Editing an antibody Fv against O27280

The target is the protein with UniProt accession O27280.

Target sequence: MDSMNVPEVLEIKRIVEESESVKTFIFSWDFRREVRPGQFVMVWDFRDEKPMSVSLIDPVRSEIGISIRRVGEFTDRVHGLSEGDLLGIRGPYGRGFELMGRDILLVGGGIGMAPLAALADEATARGMRVDALVAARTADELLFLDRLEAAGVNISTCTDDGSCGFKGFAHERLLTLEENHDMAAVCGPEPMMFQVMRILDERDVPAQLSLERYMKCAVGICGQCCLDDTGFRVCAEGPVFWSQELSRVREFGRYRRDPAGRRVPW

Starting heavy (HC) and light (LC) variable domains, each numbered sequentially: VH: QVQLVQSGAEVKKPGSSVKVSCKASGGTFRSYAISWVRQAPGQGLEWMGRIIPRFGKANYAQKFQGRVTITADKSTSTAYMELSSLRSEDTAVYYCARDDQYEGYFDPWGQGTAVTVSS VL: DIQMTQSPSSLSASVGDRVTITCRASQSISSYLSWYQQKPGKAPKLLIYAASSLQSGVPSRFSGSGSGTDFTLTITSLQPEDFATYYCQQSYDTPYTFGQGTKVEIK

Modelled complex:
């Protein structure tokens, strides 16, 4: 059982503005509680609590960073905070990415680049060659480009509108890239992840994908984050899954469930 | 590789203002900031403020609040620093520099713009 | 405001010497510390960021160490082109502040 079931109130040390709609909030963190890329935390604004991916893991400075996209009332309130303000954080939770081999491909769409940026830092620190395909609807929404470049990551970009890099979807750009990676890590909109997974599976590239589902407890008790067909709990057995684990899940890439549990199409 | 090219030297009278430009070449603005740092003759370096050009958000050192205005034009990849109510102690070389938001180091720097304030 | 104090203010050394410059912050700045070299009439040049990370293209004879309040820039074998003034800079909190500089002269 993870001892992090109670939120710790932490001061925001630094805010990085990543895009018009995305900010990274940096906090002090005691690394006796290990954090791995792909794990998540529950962020509490003293009214509501939402799962957020860790995007920066810096044991040397004893800092973590959490990247948050403004999409609703909770994230609007958090985006209105300043350095010195307080948030509650509990976790980390879930299964993170596992690194293997010497060459890794990252494929990120939108805010899905957040956990992949943390993974890129770990991979480059291990001496791996890191290629990243960073996707967004438009150039202004491409995330972490400067940070990835500074880490020595080889970046390819794609935008739906062609305003930066390849014009098209991430999976279309992937078809034009070299196929010689030891593994891949994928995070982004679920339809994108499904298409990317199919290409990587055909190429026999081991792939790990990070899923998002509705969460309440974050420790596997309430069942709100379960996947259809398998009963996997995204907060406990995921959020990172191997492509083989997802190949048996009919829900993946085809539909989602709202907070009331109803099927809605993608 | 980004390079920062600044406008040329200026001579100004006390009480006037100066506006220095800083053009990024070799790319468009991204999510990094542009900081302004000045250096009076024979003196050290003094941070004035910064802007994140993509978002137009500027922050100023308290010492310059009310006298400095930092702006950016995304269409020309150019940042501007305007200092008003000039005094002789504002005589300095004014630098712009790319400011990493995570680490806060400055690289690259512009070549500098000498501003002389004399009656 | 966080004050940065460099020591010494100036020094003279011979080619091949080991040179050490220290920088002290008025409060802990973690490792948010950068070192710059500036030659007369030129813009500063980044040498070290994050206290100890060597910037690309900077010779390996330059190194940085420290965290918290006390930081050191070391040149292990001084070269003629290393005549310059060196500045530390904190980026822990705004306003960002610089040390007063250390002038390195060759004997």
């Amino acid at each position: 059982m993870d001892s992090m079931n109670v939120p710790e109130v932490l001061e925001i040390k630094r805010i990085v503005e990543e895009s018009e709609s995305v900010k990274t909030f940096i906090f002090s963190w005691d690394f006796r509680r290990e954090v791995r890329p792909g794990q998540f935390v529950m962020v509490w604004d003293f009214r509501d609590e939402k799962p957020m991916s860790v995007s920066l893991i810096d044991p040397v400075r004893s800092e973590i960073g959490i990247s948050i996209r403004r999409v609703g009332e909770f994230t609007d309130r958090v985006h209105g905070l300043s350095e010195g303000d307080l948030l509650g954080i509990r976790g980390p939770y879930g299964r993170g990415f596992e690194l293997m081999g010497r060459d890794i491909l990252l494929v990120g769409g939108g805010i899905g680049m957040a956990p992949l940026a943390a993974l890129a830092d770990e991979a480059t620190a291990r001496g791996m060659r890191v290629d990243a395909l960073v996707a967004a609807r438009t150039a202004d929404e491409l995330l972490f480009l400067d940070r990835l470049e500074a880490a020595g990551v080889n970046i390819s970009t794609c935008t739906d509108d062609g305003s930066c890099g390849f014009k098209g979807f991430a999976h279309e750009r992937l078809l034009t890239l070299e196929e010689n990676h030891d593994m891949a890590a994928v995070c982004g909109p679920e339809p994108m992840m499904f298409q990317v997974m199919r290409i990587l599976d055909e190429r026999d590239v081991p792939a790990q994908l990070s899923l998002e589902r509705y969460m309440k407890c974050a420790v596997g008790i309430c069942g709100q984050c379960c996947l259809d067909d398998t009963g996997f709990r995204v907060c406990a057995e995921g959020p990172v899954f191997w492509s083989q684990e997802l190949s048996r899940v009919r829900e993946f890439g085809r539909y989602r469930r709202d907070p009331a549990g109803r099927r809605v199409p993608w | 590789q980004v390079q920062l090219v600044q406008s040329g030297a200026e001579v100004k009278k006390p009480g006037s203002s100066v506006k220095v430009s800083c053009k990024a070449s070799g790319g468009t603005f991204r999510s990094y900031a542009i900081s302004w740092v000045r250096q009076a003759p024979g003196q050290g370096l003094e941070w004035m403020g910064r802007i994140i050009p993509r978002f137009g958000k500027a922050n100023y050192a308290q010492k310059f609040q009310g006298r400095v205005t930092i702006t950016a034009d995304k269409s020309t990849s150019t940042a501007y620093m305007e200092l008003s109510s000039l005094r002789s102690e504002d005589t300095a070389v004014y630098y712009c520099a790319r400011d990493d938001q995570y680490e806060g180091y400055f690289d690259p720097w512009g070549q500098g713009t000498a501003v002389t304030v004399s009656s | 405001d966080i004050q940065m104090t460099q020591s010494p203010s100036s020094l003279s050394a011979s080619v091949g010497d080991r040179v050490t410059i220290t920088c002290r912050a008025s409060q802990s700045i973690s490792s948010y510390l950068s070192w710059y070299q500036q030659k007369p009439g030129k813009a500063p040049k980044l040498l070290i960021y994050a206290a100890s990370s060597l910037q690309s293209g900077v010779p390996s004879r330059f190194s940085g160490s420290g965290s918290g309040t006390d930081f050191t820039l070391t040149i292990t074998s001084l070269q003629p082109e290393d005549f310059a003034t060196y500045y530390c800079q904190q980026s822990y909190d705004t306003p960002y502040t610089f040390g007063q500089g250390t002038k390195v002269e060759i004997k």

All structures and outcomes here are computed predictions, plausible but untested by experiment.

Step 1. The edits are isoleucine in place of HC Thr28 and arginine in place of LC Tyr96, and the result is predicted to bind far more loosely than the parent sequence, the best design so far. HC Ile28 gains contact with target Leu145 and Cys164, while LC position 96 loses a faint touch on target Arg14. HC Gln101 loses its hydrogen bond to the target's Glu17 backbone, and HC Tyr102 leaves target Ile26. These losses may outweigh the added nonpolar contact.

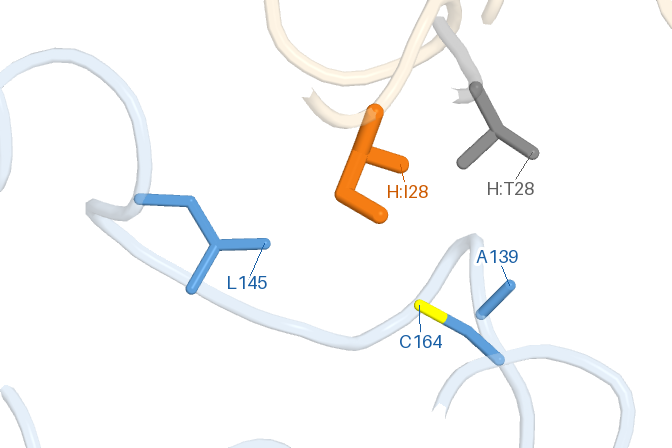
Isoleucine (orange) in place of HC Thr28 (gray, overlaid on the new pose), with target Ala139, Leu145 and Cys164 (blue). Dashes in these pictures mark polar contacts in a single prediction; the text follows the consensus of the predictions, so the two can differ.

Step 2. With tyrosine in place of HC Ala33 and arginine in place of LC Tyr96, binding is expected to decrease. Neither new side chain holds a steady target contact. Target Arg14 gains hydrogen bonds to LC Tyr32 and the HC Tyr102 backbone but loses one to the LC Ser91 backbone, an exchange that does not clearly explain the decline.

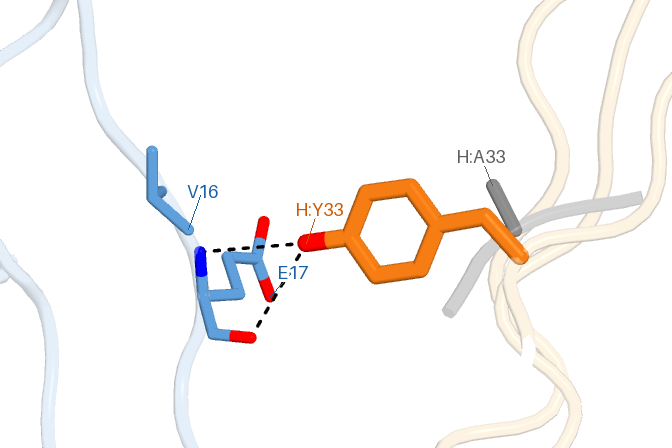
Tyrosine in place of HC Ala33, with target Val16 and Glu17.

Step 3. In predicted binding, lysine in place of HC Tyr102 with glutamate in place of LC Ser31 is a large setback. The tyrosine lies against target Val16, Glu18, Ile26, Leu56 and Arg147, hydrogen bonding to Glu18 and Arg147. Of those partners, lysine keeps Ile26 and Leu56, and it pairs with target Glu63 but sits near the positive target Arg61. LC position 31 loses its hydrogen bonds to that arginine, so either edit could contribute.

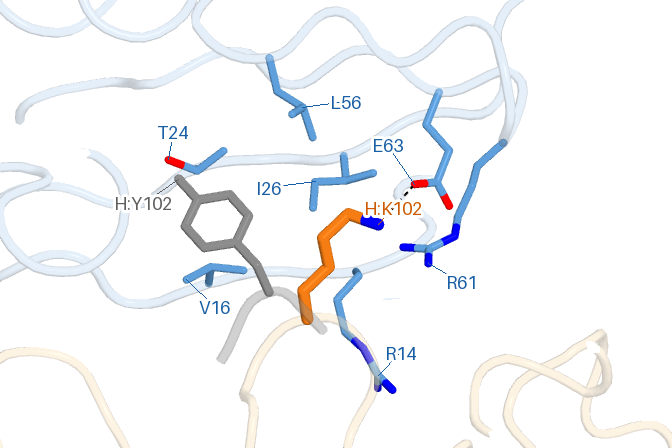
Lysine in place of HC Tyr102, with target Arg14, Val16, Thr24, Ile26, Leu56, Arg61 and Glu63.

Step 4. Leucine in place of HC Phe55 is evaluated with arginine in place of LC Tyr96, and the result is a tighter predicted binder. Like phenylalanine, leucine rests on target Glu17, Ser19 and Glu20, and this polar patch may suit a smaller side chain. LC Arg96 brings a like charge near target Arg14, which is no obvious help, though the edits cannot be separated. Both enter the parent sequence.

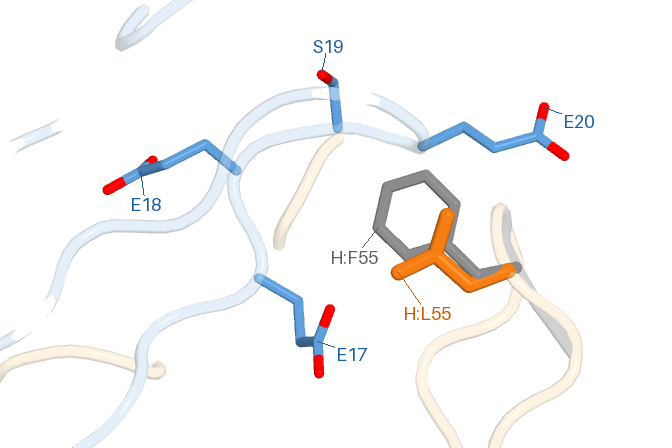
Leucine in place of HC Phe55, with target Glu17, Glu18, Ser19 and Glu20.

Step 5. Given phenylalanine in place of HC Leu55 and tyrosine in place of LC Thr94, binding is expected to fall below that of the new parent sequence. LC position 94 makes no lasting contact either way. Phenylalanine touches the same residues as leucine, but neighbouring HC Arg54 loses its hydrogen bond to the target's Glu18 backbone, perhaps because the ring shifts the loop.

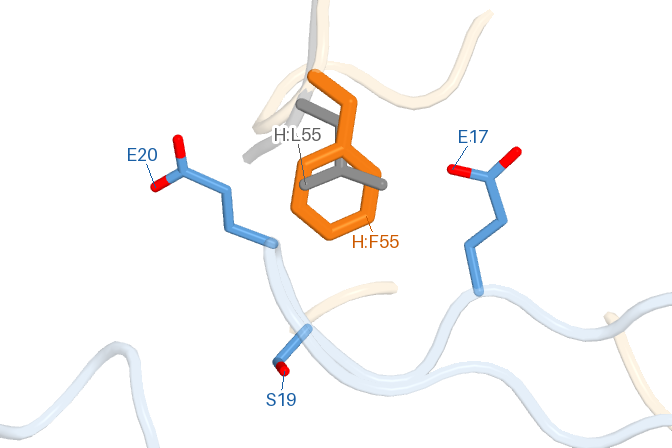
Phenylalanine in place of HC Leu55, with target Glu17, Ser19 and Glu20.

Step 6. For modelled binding, phenylalanine in place of HC Leu55 with glutamate in place of LC Ala50 is a move backward. The glutamate settles against target Arg61, which alanine only grazes. HC Arg54 gains a salt bridge to target Asp140 but again loses the target's Glu18 backbone.

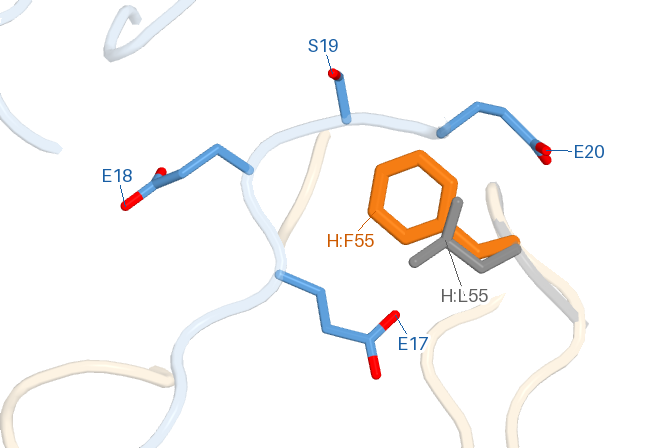
Phenylalanine in place of HC Leu55, with target Glu17, Glu18, Ser19 and Glu20.

Step 7. Here the edits are phenylalanine in place of HC Leu55, arginine in place of HC Asn59 and leucine in place of LC Arg96, and the predicted binding is looser. HC Arg59 and HC Arg54 form salt bridges to target Glu83 and Asp140 respectively, and the like charge near target Arg14 disappears. Yet HC Arg54 loses the same backbone bond. Its recurrence in three weaker predictions makes phenylalanine the likely cause.

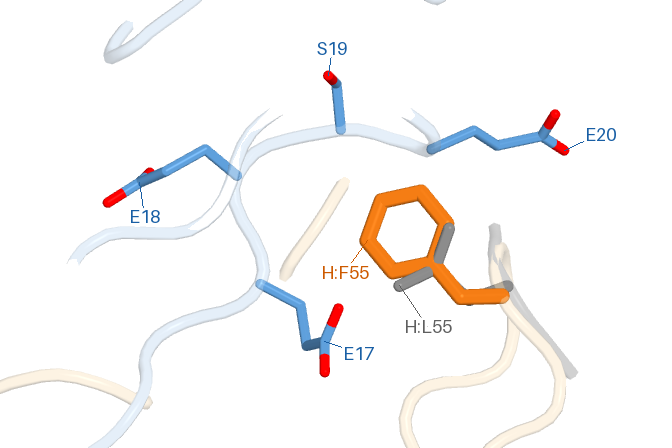
Phenylalanine in place of HC Leu55, with target Glu17, Glu18, Ser19 and Glu20.

Step 8. With glutamate in place of LC Ser31 alone, binding is expected to decrease. A salt bridge replaces the serine's hydrogen bonds to target Arg61, and adjacent LC Tyr32 loses its hold on target Arg61 and Glu63. New hydrogen bonds elsewhere apparently do not compensate. A complementary charge can cost more than it brings if it disturbs a neighbour.

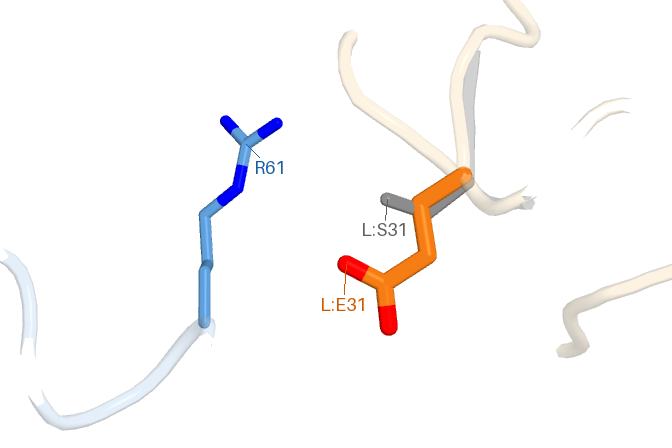
Glutamate in place of LC Ser31, with target Arg61 and the old binder overlaid on the new pose.

Step 9. In computed binding, threonine in place of HC Leu55 with asparagine in place of both LC Ser30 and LC Ser31 is an improvement. Of leucine's partners, threonine keeps only target Ser19, while HC Arg54 gains hydrogen bonds to the target backbone at Ala139 and Leu142. Both asparagines lie against target Arg61 and hydrogen bond to it, whereas LC Ser30 hardly reaches it. Either site could supply the gain, and all three edits are carried forward.

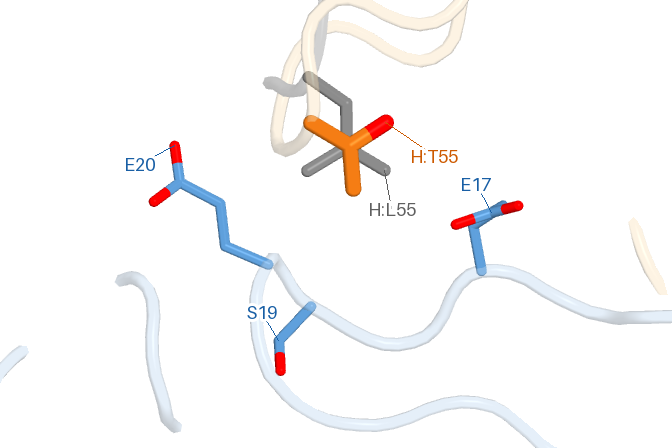
Threonine in place of HC Leu55, with target Glu17, Ser19 and Glu20.

Step 10. Threonine in place of HC Ser31 is evaluated with arginine in place of HC Asn59, and the result is predicted to bind about as tightly as the parent sequence. HC Thr31 turns faint contacts into packing on target Glu18 and hydrogen bonds to target Asp146, and HC Arg59 pairs with target Glu83. However, HC Tyr102 loses interactions with target Arg14, Leu56 and Arg147, possibly cancelling the gains. Neither edit is kept.

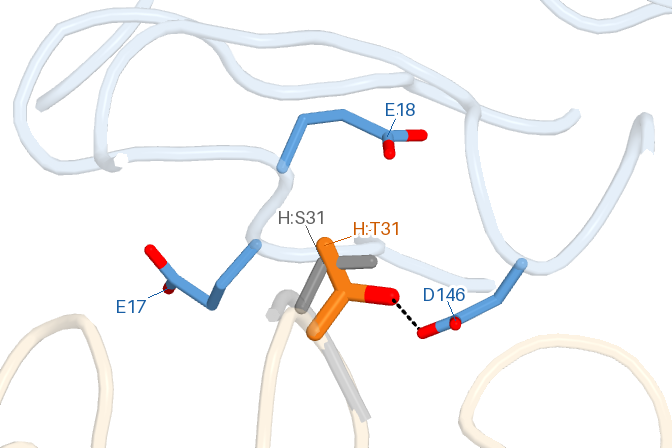
Threonine in place of HC Ser31, with target Glu17, Glu18 and Asp146.

Step 11. With arginine in place of HC Lys57 and tyrosine in place of LC Asp93, binding is expected to stay roughly level. Arginine preserves the salt bridge to target Glu17 but approaches the positive target Lys23, and LC position 93 remains unengaged. HC Thr55 gains a hydrogen bond to target Glu17, while HC Arg54 and HC Tyr102 lose others. The parent sequence stands.

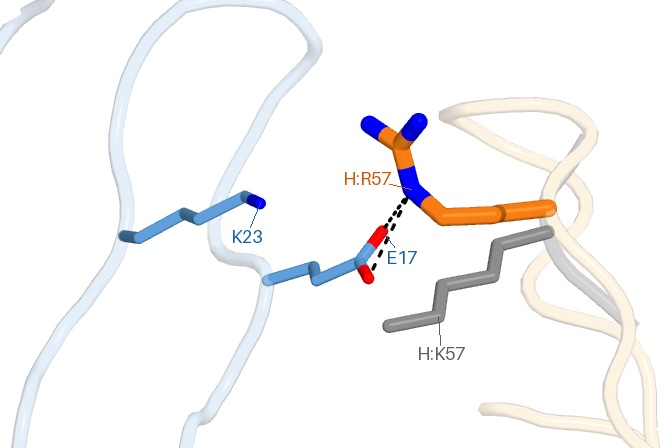
Arginine in place of HC Lys57, with target Glu17 and Lys23.

Step 12. In predicted binding, tryptophan in place of HC Thr55 with serine in place of both LC Asn30 and LC Asn31 is a large loss. Tryptophan leans on target Glu17 and Lys23 instead of Ser19, and HC Arg54 loses its bonds to the target backbone at Glu18, Ala139 and Asp140. This fits a penalty for bulk at HC position 55, although the serines also give up packing on target Arg61.

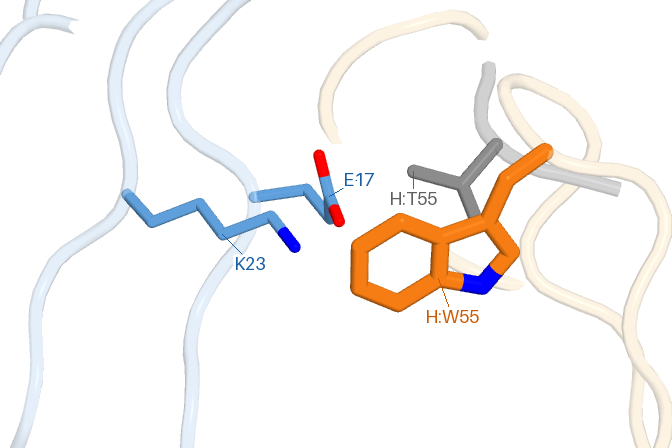
Tryptophan in place of HC Thr55, with target Glu17 and Lys23 and the old binder overlaid on the new pose.

Step 13. The edits are lysine in place of HC Tyr32 and aspartate in place of HC Tyr102, and the result is a far looser predicted binder. Its placement is too uncertain for contacts to be read. In the parent sequence HC Tyr32 only brushes target Asp146, so replacing the extensively packed HC Tyr102 with a short, charged side chain is the likelier cause.

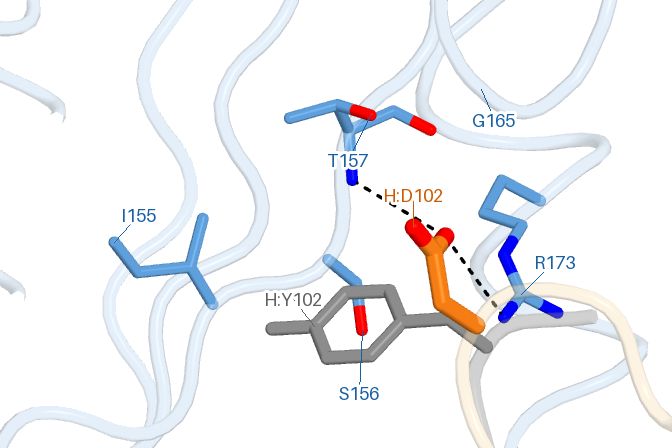
Aspartate in place of HC Tyr102, with target Ile155, Ser156, Thr157, Gly165 and Arg173 and the old binder overlaid on the new pose.

Step 14. Given aspartate in place of LC Tyr92, binding is expected to remain about the same. A marginal contact with target Lys13 becomes a salt bridge. Perhaps offsetting it, HC Arg54 loses bonds to the target backbone at Ala139 and Asp140, and HC Thr55 leaves target Ser19. The edit is not retained.

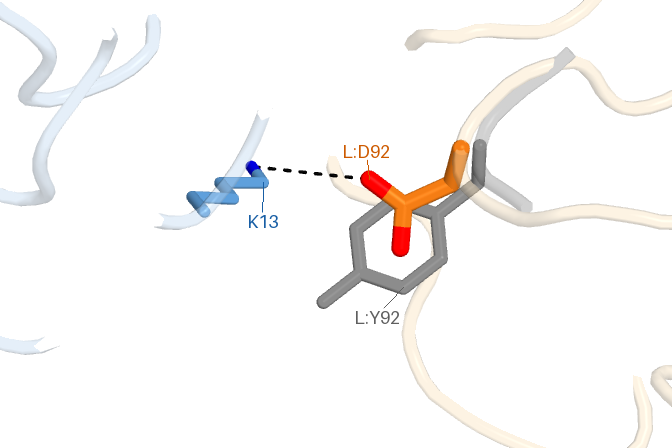
Aspartate in place of LC Tyr92, with target Lys13.

Step 15. For modelled binding, glycine in place of HC Ala33, arginine in place of HC Lys57 and asparagine in place of HC Tyr105 are together a slight improvement. HC positions 33 and 105 have no stable target contact before or after. As in step 11, HC Arg57 pairs with target Glu17 near target Lys23, and HC Thr55 gains a hydrogen bond to that glutamate. HC Ile52, HC Arg54 and HC Tyr102 lose interactions, so the contacts leave the gain unexplained. All three edits are kept.

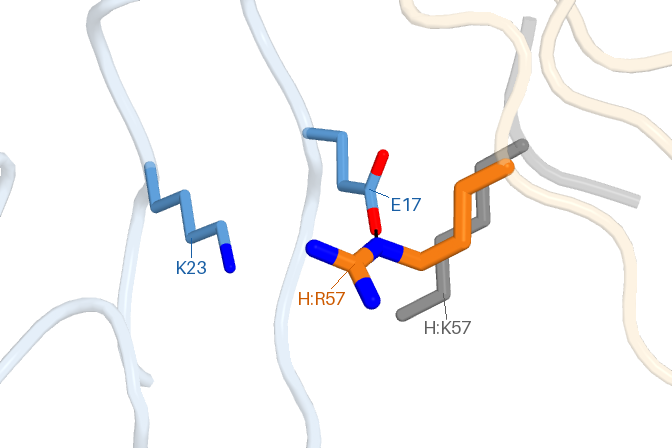
Arginine in place of HC Lys57, with target Glu17 and Lys23.

The design from step 15 is the best overall and is predicted to bind far better than the start, with a confidently modelled interface. It carries HC Gly33, Thr55, Arg57 and Asn105, together with LC Asn30, Asn31 and Arg96.

Final sequence: VH: QVQLVQSGAEVKKPGSSVKVSCKASGGTFRSYGISWVRQAPGQGLEWMGRIIPRTGRANYAQKFQGRVTITADKSTSTAYMELSSLRSEDTAVYYCARDDQYEGNFDPWGQGTAVTVSS VL: DIQMTQSPSSLSASVGDRVTITCRASQSINNYLSWYQQKPGKAPKLLIYAASSLQSGVPSRFSGSGSGTDFTLTITSLQPEDFATYYCQQSYDTPRTFGQGTKVEIK

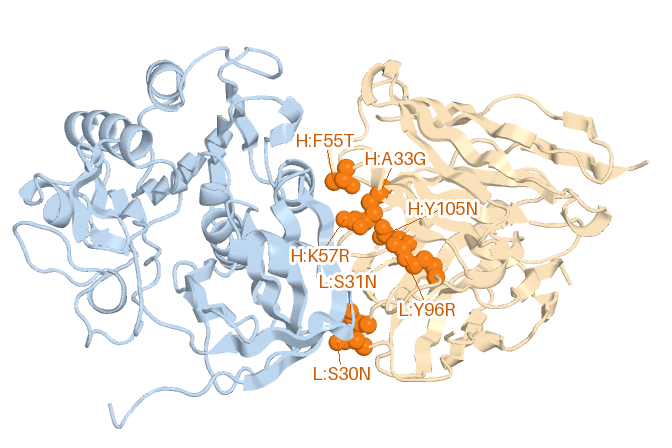
The final complex, with the target pale blue, the binder pale orange and side chains that differ from the start as orange spheres.

Against this target, the predictions favor tyrosine at HC position 102, where it can both cover nonpolar target Val16, Ile26 and Leu56 and hydrogen bond to target Glu18 and Arg147. Beside it, HC Gln101 holds the target strand from Arg14 to Glu17. They also favor a small residue such as threonine at HC position 55, with HC Arg54 reaching the target backbone, and lysine or arginine at HC position 57 facing target Glu17. HC Arg30 and HC Lys74 meet further acidic target residues. Around target Arg61, the favored arrangement is neutral, polar asparagine at LC positions 30 and 31, the ring of LC Tyr32 and a salt bridge from HC Glu103.

The predictions argue against large aromatics at HC position 55, lysine or aspartate at HC position 102 and glutamate at LC position 31, though only the last is tested alone. Added salt bridges bring no predicted gain in the variants that also lose established packing or hydrogen bonds.